Mutations in a nanobody directed at a Klebsiella/Raoultella prophage protein

The site on this prophage protein from the Klebsiella/Raoultella group posed a mixed chemical problem. Its helices presented aliphatic and aromatic side chains alongside an aspartate, and its loops added a lysine and an arginine. A nanobody (VHH) had to cover the nonpolar surface while leaving the charged groups either paired or exposed to water.

Target sequence: MNTEYFNGLKAGFKGAPLDAENAIFPVVDMINAASFLLRTAGRHETGMILLEIAEEYASLVAENINRGDTEAHDE

Starting nanobody sequence: QVQLVESGGGLVQAGGSLRLSCAASGIIFDIYLMAWYRQDPGKQRALVARILLAGNAEYDDSVKGRFTISRDNAKNTVHLQMNSLKPEDTAVYYCNAKSPVSSDEYWGQGTQVTVSS

Structure prediction before any mutation:
Amino acid sequence: MNTEYFNGLKAGFKGAPLDAENAIFPVVDMINAASFLLRTAGRHETGMILLEIAEEYASLVAENINRGDTEAHDE
Amino acid sequence: QVQLVESGGGLVQAGGSLRLSCAASGIIFDIYLMAWYRQDPGKQRALVARILLAGNAEYDDSVKGRFTISRDNAKNTVHLQMNSLKPEDTAVYYCNAKSPVSSDEYWGQGTQVTVSS
Repeated sequence: MNTEYFNGLKAGFKGAPLDAENAIFPVVDMINAASFLLRTAGRHETGMILLEIAEEYASLVAENINRGDTEAHDE
Repeated sequence: QVQLVESGGGLVQAGGSLRLSCAASGIIFDIYLMAWYRQDPGKQRALVARILLAGNAEYDDSVKGRFTISRDNAKNTVHLQMNSLKPEDTAVYYCNAKSPVSSDEYWGQGTQVTVSS
């Protein structure tokens, strides 16, 4: 992930936890909710939106961990 | 524009029931944690119940077994069924919507619940 894209994701998720220990809970909740919506008539598009949000957030958290968490509070 | 509009408050005798409703507009309802808070005069708002995106609910200990939070994502509504009401449940109740992944947070105007002995 390049730094410009990484910083863009950080700005979009401002206020969300970036450490794995706290971030895992909203990731799990979003995935569970998206899975239900994808199986519900008339709710598929919303399920895809929520899944994309979960993917982007999880990717941000993973990249933040890879960078050694030194910039986690740069906001 | 985001709006949360509460209804269903009022005056009820102890032991009675009320059903609070909150209608949301201007958000993608499915991606917000929904909650009910209460406020007593001179105090900060306190969490009463929260419902997660997948539908799991969390309650303050004082209301467990008496109150039930639910959400209807098709109608963009959240409800609080308040049973076995006590005078100490008297407060202004607020609907809250909070993003799990940002600082976005919205509040309703509040609805008065008064429980007479």

All structures and outcomes below were predicted by a structural model and, though plausible, were not verified by experiment. Residues were numbered sequentially along each chain, without an antibody numbering scheme. Each step was compared with its parent, the best design up to that point.

Step 1. Taken on its own, Leu52Pro was predicted to disfavor binding strongly. Binder Leu52, in CDR2, had rested against target Asp29, whereas the variant could not be placed reliably on the target. Proline removes a backbone NH and restricts the chain, so it may have distorted the start of the loop. The parent was kept.

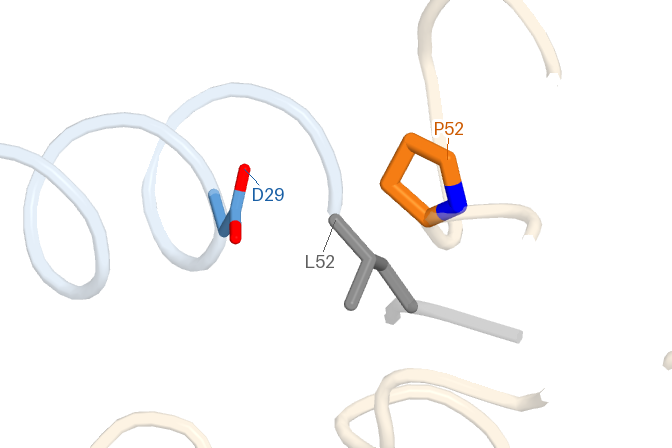
Leu52Pro beside target Asp29, with the old side chain in gray, the new one in orange and the target in blue. Dashes in these pictures mark polar contacts in a single prediction; the text counts only contacts that most of the models share.

Step 2. The combination of Ile31Leu, Ala54Asn and Val101Leu greatly weakened predicted affinity and was dropped. In the parent, Ile31 (CDR1) had touched target Leu50, Ala54 (CDR2) had lain against target Asn32 and Ala33, and Val101 (CDR3) had sat among target Phe13, Met30 and Tyr57. With all three loops altered and no dependable model of the complex, no single mutation could be blamed.

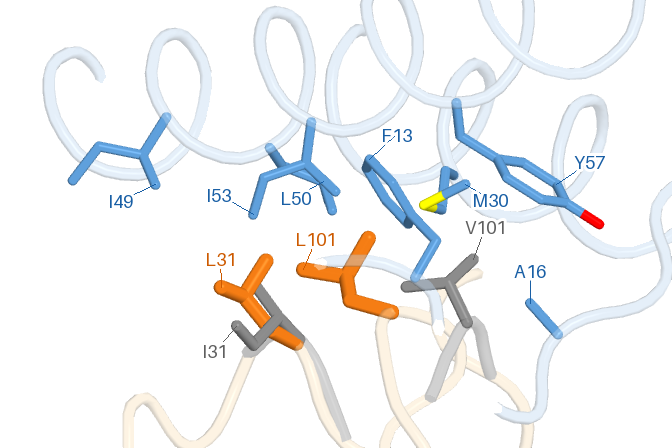
Val101Leu and Ile31Leu, overlaid on the parent's pose, near target Phe13, Met30, Leu50 and Tyr57.

Step 3. Relative to the parent, Leu52Arg, Ala54Gly and Pro100Val made the nanobody a far poorer predicted binder. Its Leu52 and Ala54 had both engaged target Asp29, and Pro100 in CDR3 had grazed target Pro26. Arginine could in principle have paired with the aspartate, but no convincing arrangement emerged. Adding glycine and removing proline may also have loosened the loops. None was retained.

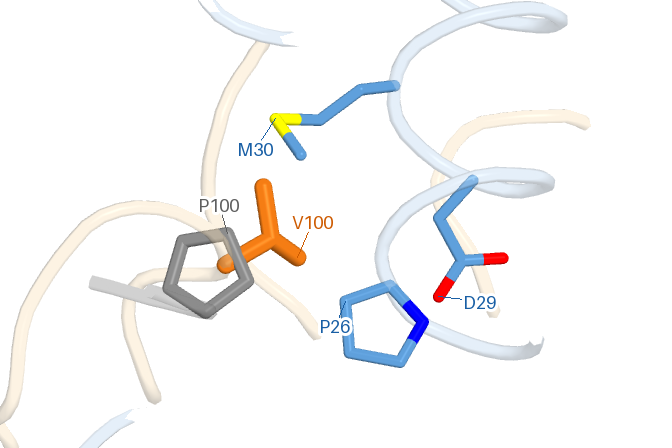
Pro100Val with target Pro26, Asp29 and Met30.

Step 4. Following Leu52Asn, computed affinity fell sharply from that of the parent, which was kept. Asparagine is close to leucine in size but polar, and the variant had no well-defined position on the target. Together with the proline and arginine variants, this suggested that binder position 52 needed nonpolar bulk, even beside the charge of target Asp29.

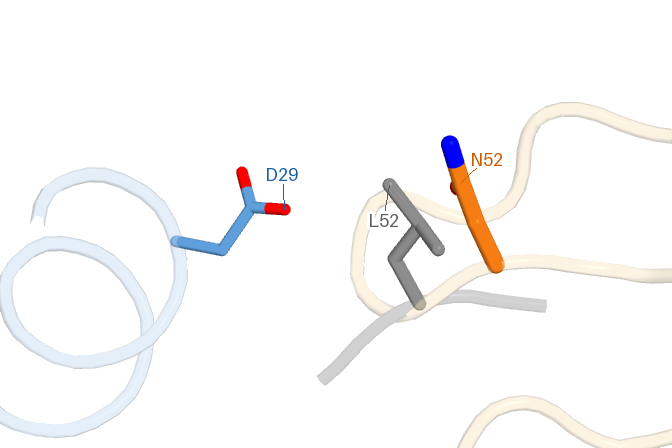
Leu52Asn next to target Asp29.

Step 5. Ala54Tyr amounted to a roughly neutral mutation for predicted binding. This CDR2 residue kept its backbone hydrogen bond to target Asp29 and its packing against target Asn32 and Ala33, while the new ring reached target Phe36. There was evidently room for tyrosine, but the added contact brought no clear benefit, and the parent was unchanged.

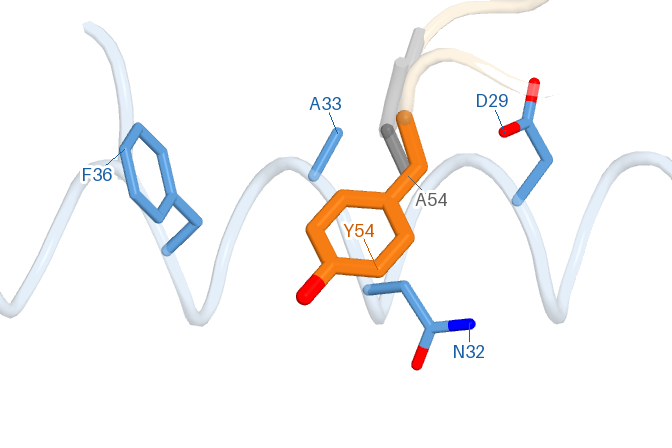
Ala54Tyr with target Asp29, Asn32, Ala33 and Phe36.

Step 6. Taken together, Ile28Asp, Leu33Ser and Asn56Ser were predicted to disfavor binding and were discarded. In CDR1, Ile28 had only brushed target Thr46, and Leu33 target Asp29, while Asn56 in CDR2 had no consistent partner. The variant's placement was uncertain, and such marginal contacts did little to explain the loss.

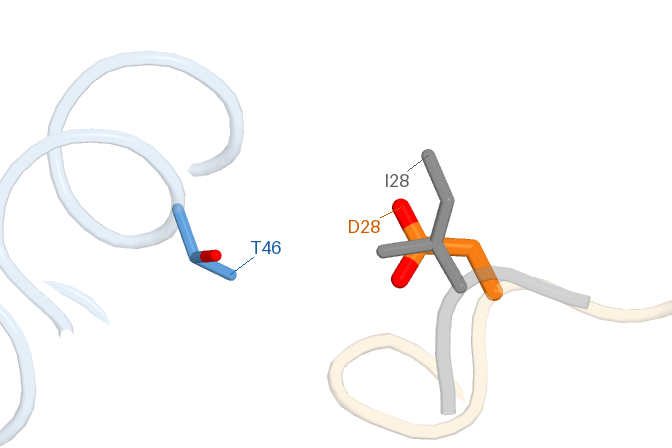
Ile28Asp near target Thr46.

Step 7. The pair Leu53Gln and Ser103His severely weakened modelled affinity, so the parent stood. Binder Leu53 (CDR2) had packed against target Asp29 and Met30, with a backbone hydrogen bond to the former. The main chain of Ser103 (CDR3) had bonded to that of target Lys14. No reliable complex was obtained. A polar amide may have suited the methionine poorly, although the histidine could also have contributed.

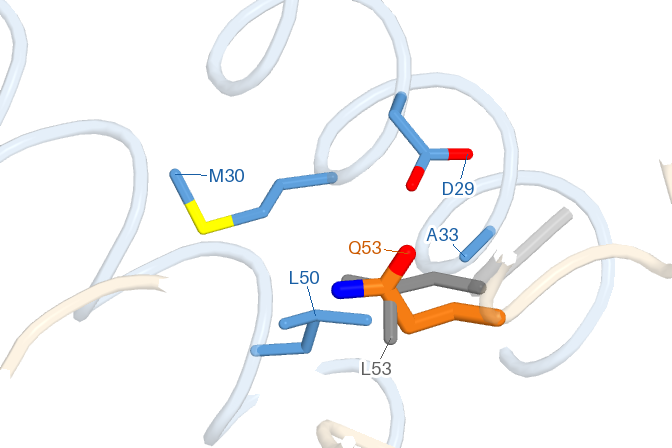
Leu53Gln, overlaid on the parent's pose, with target Asp29, Met30, Ala33 and Leu50.

Step 8. Compared with the parent, Leu53Val, Pro100Asp and Val101Lys gave a much poorer predicted binder, which was set aside. Valine shortened a side chain that had reached target Met30, and lysine put a charge where binder Val101 had met target Phe13, Met30 and Tyr57. The new contacts could not be established, but burying charge in that nonpolar patch was a plausible cost.

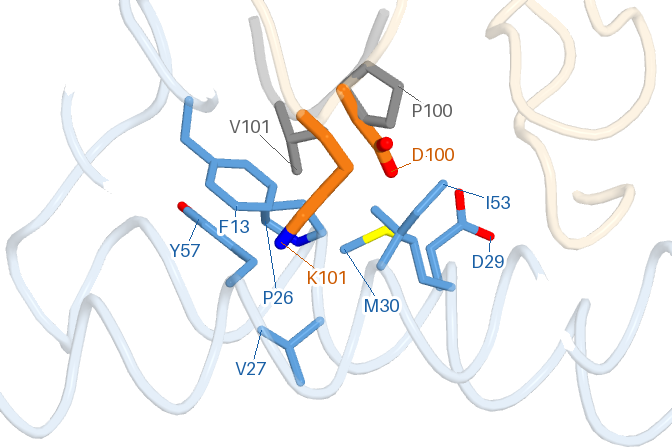
Val101Lys and Pro100Asp, overlaid on the parent's pose, near target Phe13, Pro26, Asp29, Met30 and Tyr57.

Step 9. After Leu53Phe and Ser103Glu, expected affinity dropped far below that of the parent, and neither was kept. The model settled on no clear binding geometry. A rigid ring may have fitted badly where binder Leu53 had lain against target Asp29 and Met30, though its effect was inseparable from that of the glutamate introduced near target Lys14.

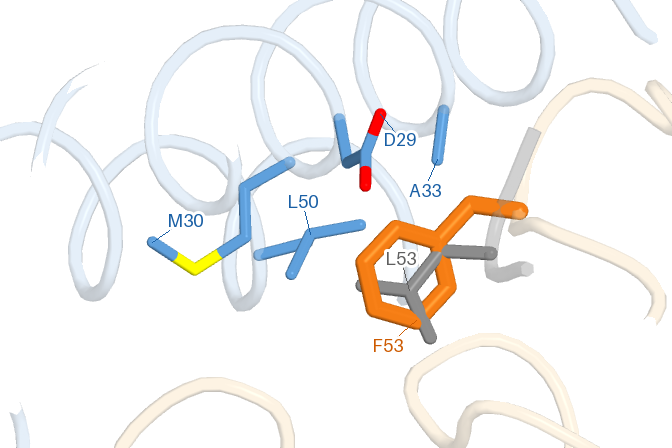
Leu53Phe with target Asp29, Met30, Ala33 and Leu50.

Step 10. Asp30Glu, Leu53Phe and Ala54Pro amounted to a large downgrade in predicted binding and were rejected. Binder Asp30 (CDR1) had formed a salt bridge with target Arg43 and rested on target Leu37 and Thr46. The variant gave no trustworthy pose. Besides the added bulk at binder positions 30 and 53, proline at 54 lacked the NH presumably needed to bond to target Asp29.

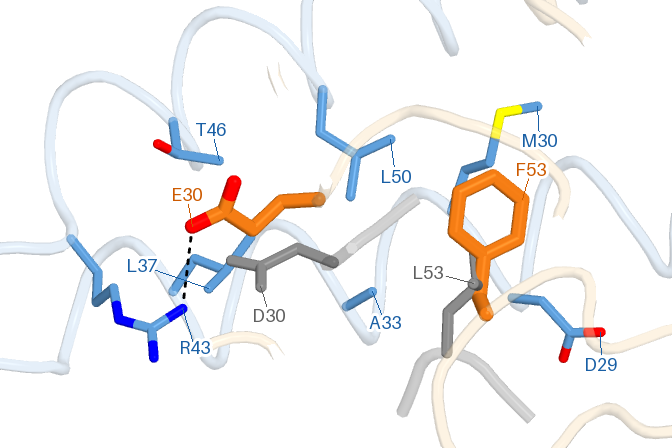
Leu53Phe and Asp30Glu with target Asp29, Met30, Leu37, Arg43 and Thr46.

Step 11. On its own, Ser102Thr appeared to favor binding in the model, and the variant became the parent. This CDR3 serine had lightly touched target Gly12, Lys14, Gly15 and Ala16, whereas threonine skimmed only Gly12 and Lys14. Nearby, however, binder Pro100 now packed against target Met30. The benefit may therefore have been indirect, with the branched side chain adjusting the loop's shape.

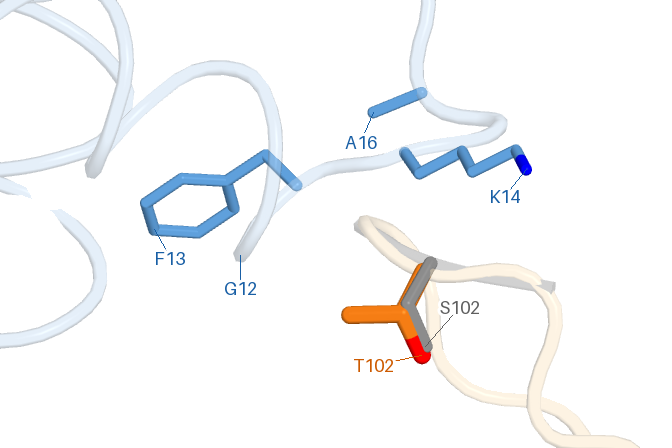
Ser102Thr with target Gly12, Phe13, Lys14 and Ala16.

Step 12. Introducing Asp30Phe with Leu53Phe greatly reduced predicted affinity, and the parent was retained. The variant's orientation was unresolved, but phenylalanine could not have replaced the salt bridge from binder Asp30 to target Arg43. Leu53Phe again accompanied a large loss, which cast suspicion on a ring beside target Met30 without isolating it.

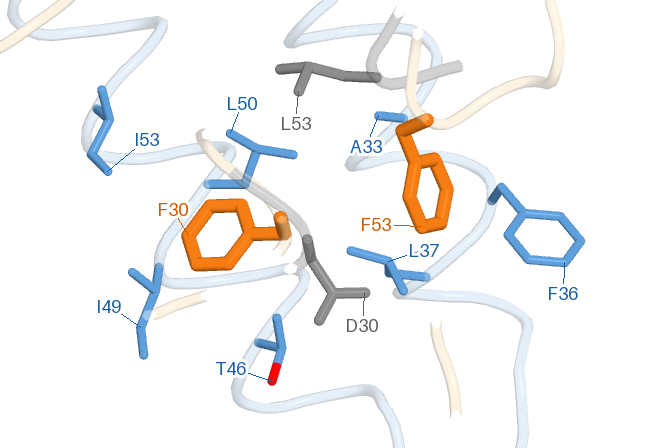
Asp30Phe and Leu53Phe, overlaid on the parent's pose, near target Ala33, Leu37, Thr46 and Leu50.

Step 13. Relative to the parent, Leu53Asp, Thr102Arg and Ser103His produced a far weaker binder in the prediction and were not adopted. No credible complex emerged. Aspartate at binder position 53 would probably have been repelled by target Asp29 and have lost the packing on target Met30. The larger CDR3 residues might also have crowded the target around Lys14.

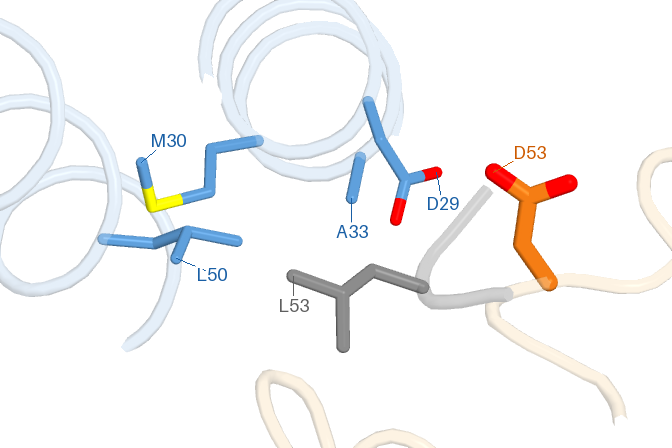
Leu53Asp, overlaid on the parent's pose, with target Asp29, Met30, Ala33 and Leu50.

Step 14. Following Ile31Leu, Ala54Tyr and Ser103Thr, computed affinity increased, and all three were carried forward. Binder Leu31 kept the contact with target Leu50 and extended to target Ile53. Tyr54 again reached target Phe36, and Thr103 packed against target Lys14 while preserving the main-chain hydrogen bond. Each thus added packing without giving up its existing interactions. Since the tyrosine alone had been neutral, the gain probably involved the other mutations or their combination with it.

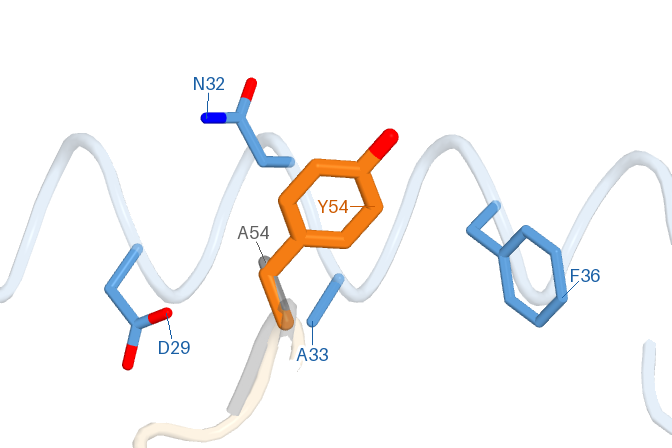
Ala54Tyr alongside target Asp29, Asn32, Ala33 and Phe36.

Step 15. Ile28Ala, Leu52Phe and Thr102Ile represented a steep downgrade in modelled binding and were dropped. In the parent, Ile28 had made glancing contact with target Thr46 and Ile49, as had Thr102 with target Gly12 and Lys14. The variant could not be positioned with confidence. Phenylalanine may have been too bulky where binder Leu52 had met target Asp29, but it was not tested alone.

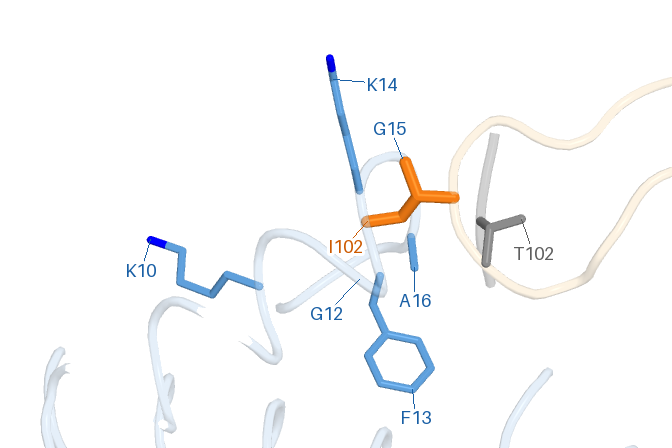
Thr102Ile, overlaid on the parent's pose, near target Gly12, Phe13, Lys14 and Ala16.

Step 16. Taken as a pair, Tyr54Trp and Thr103Gln were predicted to disfavor binding heavily, leaving the parent in place. Both enlarged side chains that already touched the target, the tyrosine at Asn32, Ala33 and Phe36 and the threonine at Lys14. Either might have outgrown its space, although no dependable structure was available to show this.

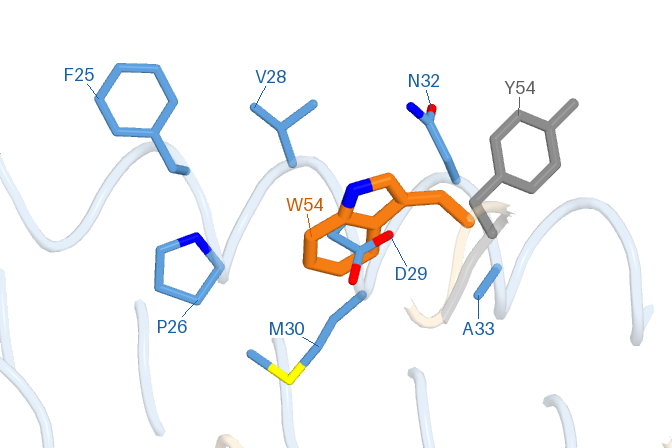
Tyr54Trp, overlaid on the parent's pose, near target Phe25, Asp29, Asn32 and Ala33.

Step 17. Thr102Ser combined with Thr103Asp improved predicted affinity and gave the new parent. Binder Asp103 retained both the main-chain bond and the packing with target Lys14. Its negative charge may have complemented the lysine, although no salt bridge was seen. The restored Ser102 only grazed target Gly12, Lys14 and Ala16, and binder Val101 lost a contact with target Ala16. The contacts thus did not account for the gain, but threonine at 102 was dispensable in this setting.

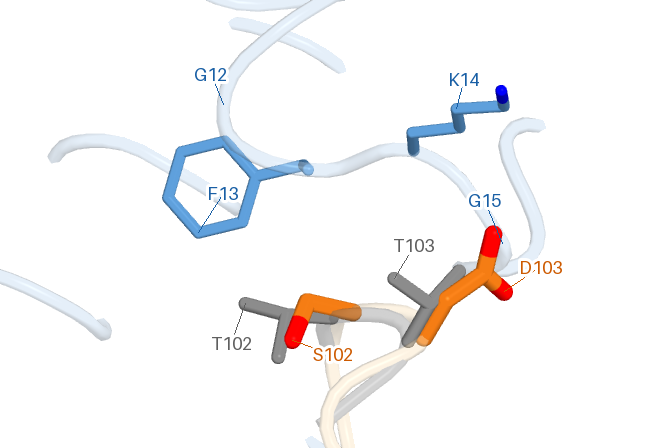
Thr103Asp and Thr102Ser with target Gly12, Phe13, Lys14 and Gly15.

Step 18. Against the parent, Ile28Val and Asp30Glu made a much poorer predicted binder and were discarded. Binder Val28 still brushed target Thr46, and Glu30 kept the salt bridge to target Arg43 and the packing on target Leu37 and Thr46. However, binder Leu31 no longer reached target Ile53. The longer acid may have displaced CDR1, though so small a change in contacts only partly explained the loss.

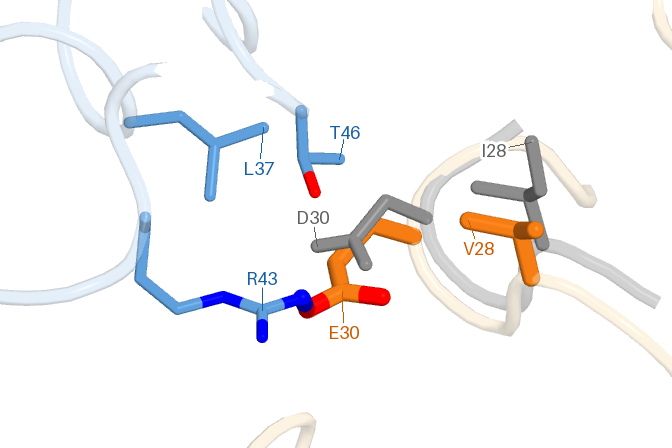
Asp30Glu and Ile28Val with target Leu37, Arg43 and Thr46.

Step 19. After Tyr54Asn, expected affinity decreased greatly, and the parent was kept. Asparagine preserved the backbone bond to target Asp29 and added a further hydrogen bond to it, while binder Asn73 gained a backbone hydrogen bond with target Arg43. Yet packing on target Asn32, Ala33 and Phe36 disappeared, as did the contact between binder Leu31 and target Ile53. The new polar bonds apparently could not replace coverage of the helix, part of which even alanine had provided.

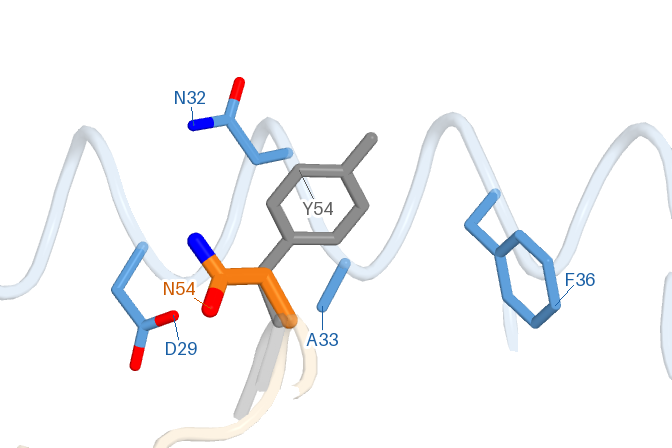
Tyr54Asn with target Asp29, Asn32, Ala33 and Phe36.

The best design was that of step 17, which differed from the start by Ile31Leu, Ala54Tyr and Ser103Asp. It was predicted to bind far better than the starting nanobody, with moderate confidence in the modelled interface.

Final nanobody sequence: QVQLVESGGGLVQAGGSLRLSCAASGIIFDLYLMAWYRQDPGKQRALVARILLYGNAEYDDSVKGRFTISRDNAKNTVHLQMNSLKPEDTAVYYCNAKSPVSDDEYWGQGTQVTVSS

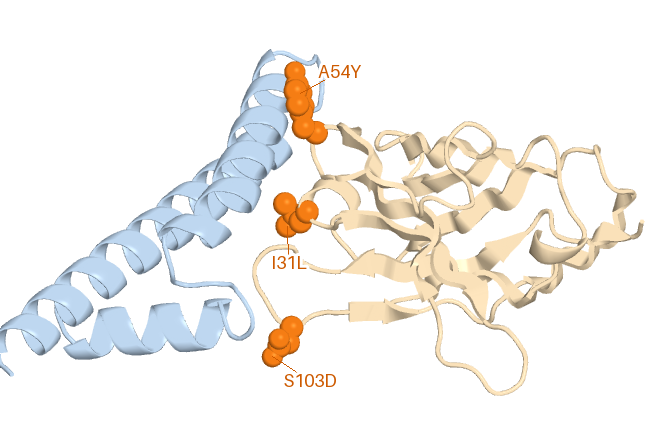
The whole final complex, with the target in pale blue, the binder in pale orange and the side chains that differ from the start as orange spheres.

Overall, the predictions favored closely fitted nonpolar side chains against the target's helices and short acidic ones beside its basic loop residues. In CDR1, this meant aspartate at 30 to pair with target Arg43 and leucine at 31 to cover target Leu50 and Ile53. In CDR2, it meant leucines at 52 and 53 over target Asp29 and Met30, with the backbone at 53 and 54 free to bond to that aspartate. Binder position 54 needed to cover target Asn32 and Ala33, as alanine and tyrosine both did. In CDR3, the predictions favored valine at 101 against target Phe13, Met30 and Tyr57, serine or threonine at 102, and a short polar residue at 103, aspartate in the best design, bonded to the main chain of target Lys14.

The clearest choices to avoid, each tested alone, were proline or asparagine at binder position 52 and asparagine at 54. Less direct evidence from combined mutations argued against replacing the binder's Asp30, Leu53, Pro100 or Val101, even conservatively, and against tryptophan at 54 or larger side chains at 102 and 103.